Side-chain variants of a minibinder against a GntR family regulator

The target was a GntR family transcriptional regulator from Pseudomonadota.

Target sequence: MILDPQRFTVYDIQTFPLVIACNEAIVPGYAEQWERELDALVAQPQPFVIIFPEGRPEAESHEDRKRRMAWFKANRQRLGSVCRALISIESDAREREQAQARAQDLAKVFGVALETTATREEAQLLARRLLLEMD

Starting binder sequence: NEPEPPKHFGVALKVAQRFFGYTAEEAIELFLSVYSADVVFRMIDNDKELTEEEKEEIRRIVEELLAQ

Predicted structure:
């Protein structure tokens, strides 16, 4: 399956296999498009990493969260087979340390490795390192 | 298979909320999709940072979710 950049608004795939989440796409009703984009990502065989910029907006509806939760429950194995990590950027050292301390427990919930870095540059370097690992 | 329950369940819920945007109830529901109810109750009981009132509220949420 070929990824079509024109069909991606929630995730920026211009630098695939580095995939960048677009915080500006998080608006009420976005989860349907979010689901289509994740379905496309997990349906193709090339490993990738998703980077989440800091500052996630609180703009999601309840129905959006329900849809995302249902998708993870149904697809965490598929996601884990092709996504090397979800990398969150968190500049606050205390919040970053808490996320890092719980990464293994949360990885089991979401089916994929979770990483947290202080900056976008560090996230990009980590993503490239993870993509070079043999598997 | 059920992994060893974390000692800081309250922190795990906070992280799920901060980084994935879920409410506390939704984060609890996600843990119940991986861990049995017995394990989740032990996670609550073993937590070192939640107050007894917070633990009681989370137990009530777990019971409500199980009744669905």
């Amino acid at each position: 399956m070929i990824l079509d950049p024109q069909r991606f608004t929630v995730y920026d795939i211009q630098t695939f296999p580095l995939v960048i989440a677009c915080n500006e796409a998080i608006v009420p009703g976005y989860a349907e498009q979010w689901e289509r984009e994740l379905d496309a990502l997990v349906a193709q065989p090339q490993p990738f990493v998703i980077i989440f910029p800091e500052g996630r907006p609180e703009a999601e509806s309840h129905e959006d969260r329900k849809r995302r939760m249902a998708w993870f429950k149904a697809n965490r194995q598929r996601l884990g087979s092709v996504c090397r990590a979800l990398i969150s950027i968190e500049s606050d050292a205390r919040e970053r340390e808490q996320a890092q301390a719980r990464a293994q427990d949360l990885a089991k919930v979401f089916g994929v490795a979770l990483e947290t870095t202080a900056t976008r540059e560090e996230a990009q370097l980590l993503a490239r390192r993870l993509l070079l690992e043999m598997d | 298979n059920e992994p060893e329950p974390p000692k800081h369940f309250g922190v795990a819920l906070k992280v799920a909320q901060r980084f994935f945007g879920y409410t506390a109830e939704e984060a609890i529901e996600l843990f119940l999709s991986v861990y049995s109810a017995d394990v989740v109750f032990r996670m609550i009981d073993n937590d070192k940072e939640l107050t007894e009132e917070e633990k009681e509220e989370i137990r009530r949420i777990v019971e409500e979710l199980l009744a669905q």

All structures and binding outcomes here were predicted by computer modelling of the interface, and none was measured.

1. F20P, in the binder's first helix, ranked far below the starting design. Phe20 had rested against target Leu86, Phe110 and Leu114 and formed a backbone hydrogen bond to target Arg68, whereas the proline variant could not be placed reliably. Proline probably both emptied a hydrophobic site and distorted the helix.

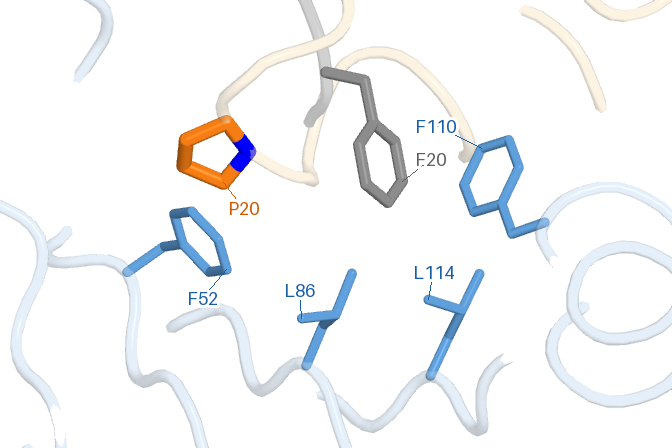
F20P beside target Leu86, Phe110 and Leu114, with the old side chain in gray, the new one in orange and target residues in blue. Throughout, dashed lines are the polar contacts of just the one model drawn; a bond that most other predictions lack is treated as absent in the text.

2. F19L, one position earlier, was predicted to strengthen binding greatly, and this design became the incumbent, the basis for further edits. Phe19 had touched target Ser88, Glu90 and Ala99. Leu19 kept only Ser88, while binder Ala12 gained contact with target Arg102. A smaller side chain beside this partly polar patch may have let the helix settle more favorably.

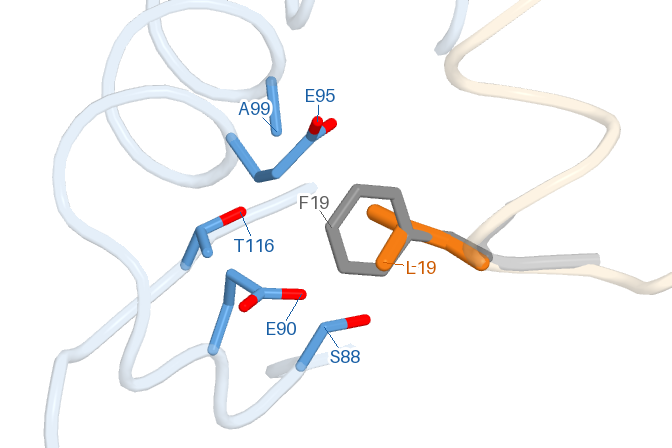
F19L near target Ser88, Glu90 and Ala99.

3. F31V, in the second helix, ranked far lower than the incumbent. Phe31 had lain against target Leu106 and Val109, and with valine no dependable binding arrangement emerged. The short, branched side chain was probably unable to cover this hydrophobic surface.

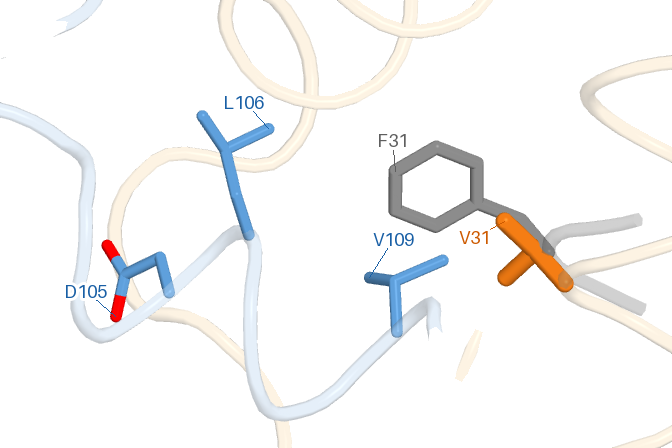
F31V near target Asp105, Leu106 and Val109.

4. F31W, at the same position, was predicted to weaken binding. Tryptophan still reached target Leu106 and Val109, but binder Tyr22 lost its hydrogen bond to the backbone of target Met69. Binder Glu26 and Val34 also lost their packing against target Met69 and Lys108, respectively. The larger ring may have nudged the binder out of position.

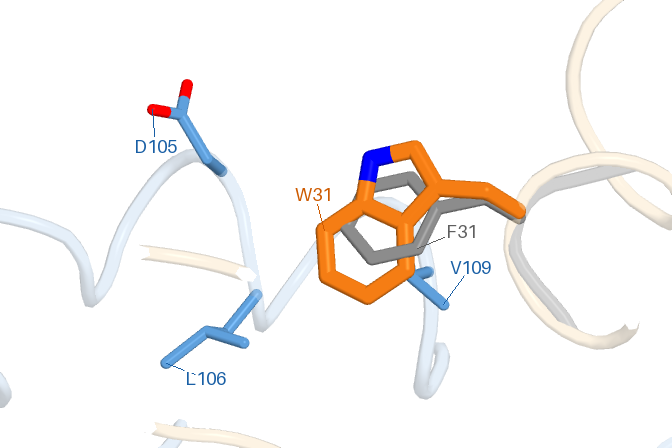
F31W near target Asp105, Leu106 and Val109.

5. K14E/L30M, which altered the first and second helices, ranked far lower. Lys14 had made no persistent contact with the target, while Leu30 had sat against target Met69, Val109 and Phe110. The variant gave no reliable complex, and the loss could not be assigned to either edit alone.

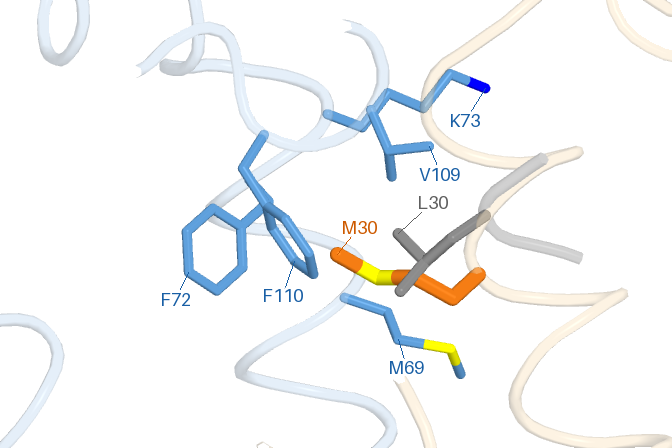
The L30M edit of K14E/L30M, near target Met69, Val109 and Phe110.

6. With E26Q, in the second helix, predicted binding weakened sharply. Glu26 had formed a salt bridge with target Arg65 and packed against both that residue and target Met69; the placement of the glutamine variant was uncertain. Because glutamine is similar in size but neutral, the negative charge appeared to be what mattered.

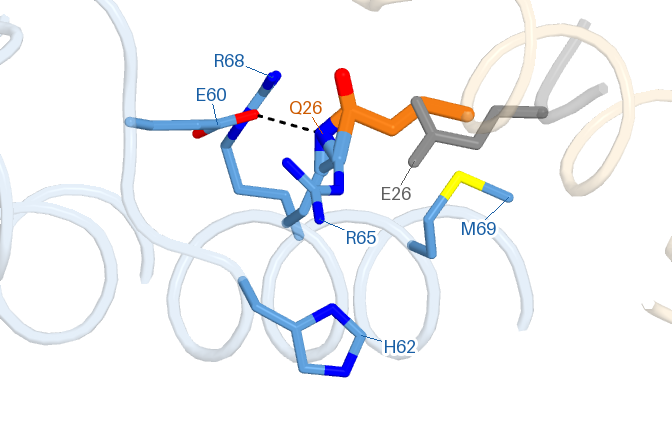
E26Q near target His62, Arg65 and Met69.

7. F31I ranked far below the incumbent. Ile31 retained target Val109 but lost Leu106. New contacts appeared elsewhere, including a salt bridge from binder Glu49 to target Arg102, but binder Val11 and Val15 parted from target Gln98, and binder Ala12 from Arg102. Together with valine and tryptophan, isoleucine suggested that this site favored a ring of phenylalanine's size and that hydrophobicity alone was insufficient.

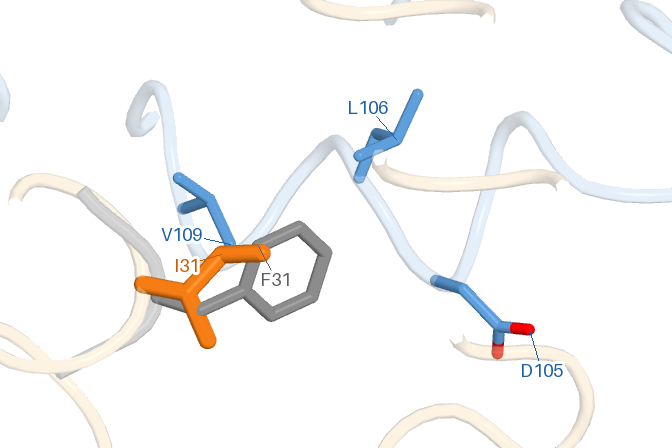
F31I near target Asp105, Leu106 and Val109.

8. Y22F, in the loop between the first two helices, left the ranking about the same and was not retained. Removing the hydroxyl cost hydrogen bonds to target Arg68 and the Met69 backbone. The ring still met target Arg65, Arg68, Met69 and Phe110 and added Phe72, while binder Phe20 gained a backbone hydrogen bond to target Arg56. These gains may have offset the losses.

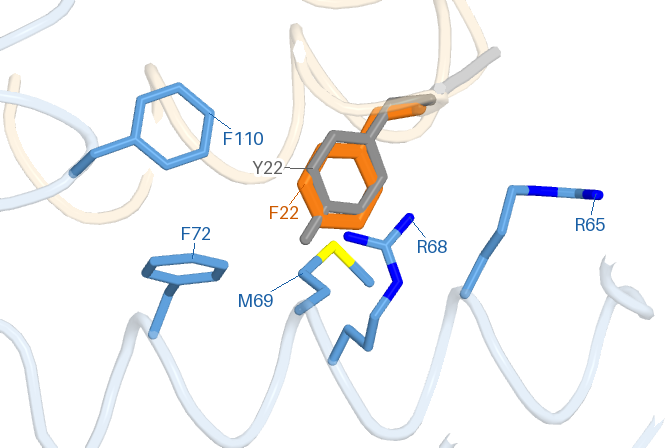
Y22F among target Arg65, Arg68, Met69, Phe72 and Phe110.

9. V11E/L30M was predicted to strengthen binding and became the incumbent. In the first helix, Glu11 preserved valine's packing against target Gln98 and Arg102, adding a hydrogen bond to the former and a salt bridge to the latter. Met30 kept leucine's partners and also reached target Lys73. Nearby contacts shifted: binder Ala16 and Phe20 gained target Leu106 and Phe72, respectively, while binder Leu19 left target Ser88. Charge pairing and longer reach could both have helped, but neither edit was isolated. The contrast with design 5 suggested that K14E had been the liability there.

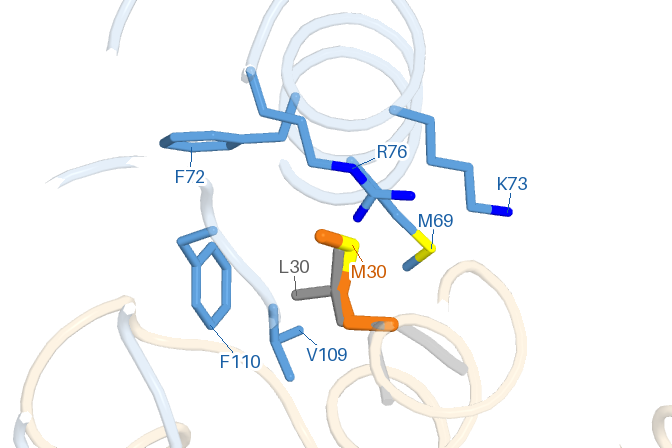
The L30M edit of V11E/L30M, near target Met69, Lys73, Val109 and Phe110.

10. E25P, early in the second helix, made no appreciable difference to predicted binding and was set aside. Neither residue engaged the target consistently. Proline is often tolerated in a helix's first turn, which may explain its neutrality here.

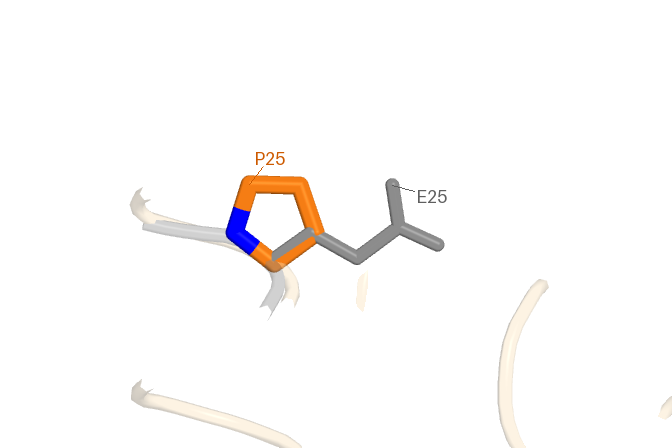
E25P, with no target residue close enough to be drawn.

11. A24L, also at the start of the second helix, ranked about level with the incumbent and was not kept. Neither alanine nor leucine made lasting contact with the target, so the added hydrophobic bulk presumably found no partner there.

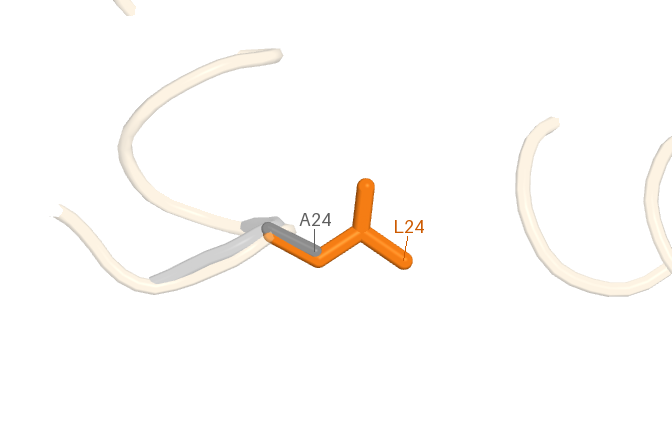
A24L, with no target residue within drawing range.

12. M30Y was predicted to weaken binding greatly. Met30 had fitted among target Met69, Lys73, Val109 and Phe110, but tyrosine yielded no trustworthy model of the complex. Its rigid ring and polar tip probably suited this space less well than a flexible aliphatic chain.

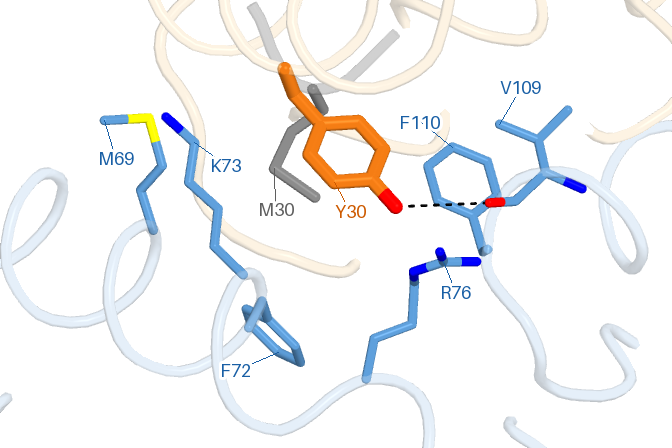
M30Y among target Met69, Lys73, Val109 and Phe110.

13. E29V, in the second helix, ranked lower. Valine maintained the contact with target Met69 but could not replace the salt bridge from Glu29 to target Lys73. As at binder position 26, an acidic side chain seemed to suit this basic stretch of the target.

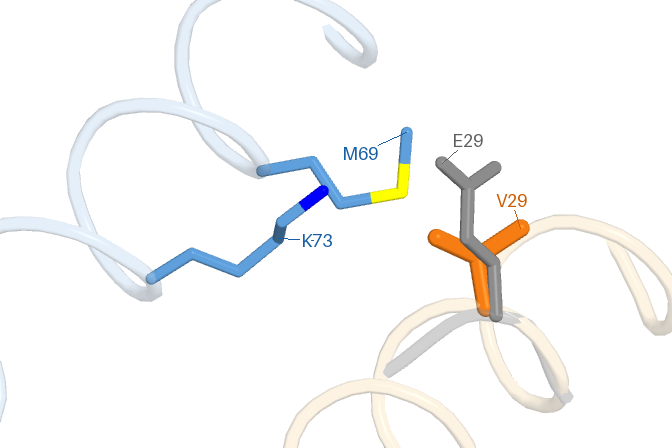
E29V beside target Met69 and Lys73.

14. M30V also weakened predicted binding. Val30 still touched target Met69, Val109 and Phe110 but fell short of Lys73. Binder Ala16 lost target Leu106, and binder Tyr22 lost both its packing against target Arg68 and its hydrogen bond to the Met69 backbone. Valine was probably too short to support the surrounding interface.

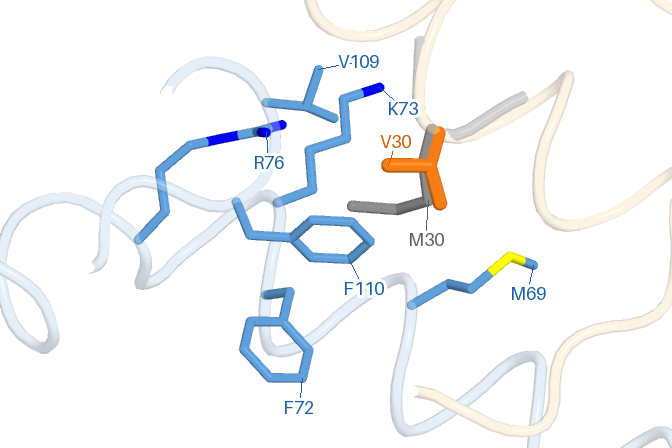
M30V among target Met69, Lys73, Val109 and Phe110.

15. R18K/S33D, spanning the first two helices, left the ranking essentially unchanged and was not carried forward. Lys18 kept arginine's salt bridge to target Glu90 but lost the bridge and packing with target Glu95. Asp33 stayed against target Lys73 and exchanged serine's hydrogen bonds to target Arg76 for a salt bridge. The two effects may have cancelled, or each may have been small.

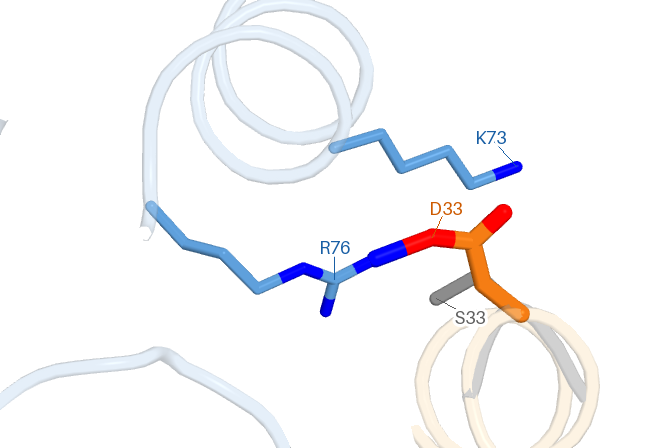
The S33D edit of R18K/S33D, beside target Lys73 and Arg76.

16. V39S, in the third helix, ranked higher and was retained. Neither valine nor serine was in steady contact with the target, so the contacts did not explain the improvement.

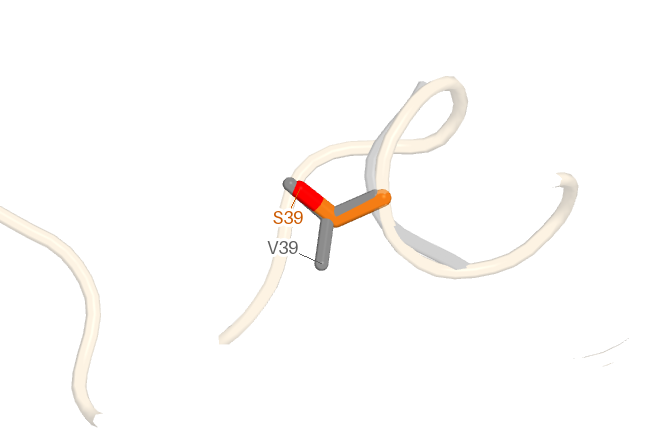
V39S, with no target residue near enough to be shown.

The best design overall was F19L/V11E/L30M/V39S, which ranked far above the start and had a confidently predicted interface.

Final binder sequence: NEPEPPKHFGEALKVAQRLFGYTAEEAIEMFLSVYSADSVFRMIDNDKELTEEEKEEIRRIVEELLAQ

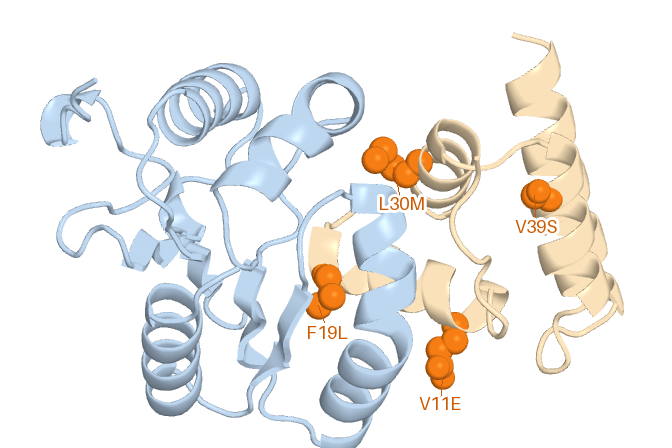
The final complex, with the target in pale blue, the binder in pale orange and side chains that differ from the start as orange spheres.

Overall, the predictions favored a closely fitted hydrophobic center. Binder Phe20 lay against target Phe72, Leu86, Phe110 and Leu114, and binder Phe31 against target Leu106 and Val109, with binder Val15, Ala16 and Val34 extending that surface. Binder position 22 accepted either tyrosine or phenylalanine, and position 30 favored methionine over valine or tyrosine. Leucine was preferred to phenylalanine at position 19 and serine to valine at 39, although neither contacted the target in the final model.

Around this center, the predictions favored complementary charges: binder Glu26 and Glu29 opposite target Arg65 and Lys73, and possibly binder Glu11 opposite target Arg102. A basic residue at binder position 18 and a polar or acidic one at 33 were compatible with target Glu90 and Arg76, respectively. The changes to avoid, by these predictions, were proline at binder position 20, smaller or larger replacements for Phe31, short or aromatic residues at 30, loss of charge at 26 or 29, and perhaps charge reversal at 14.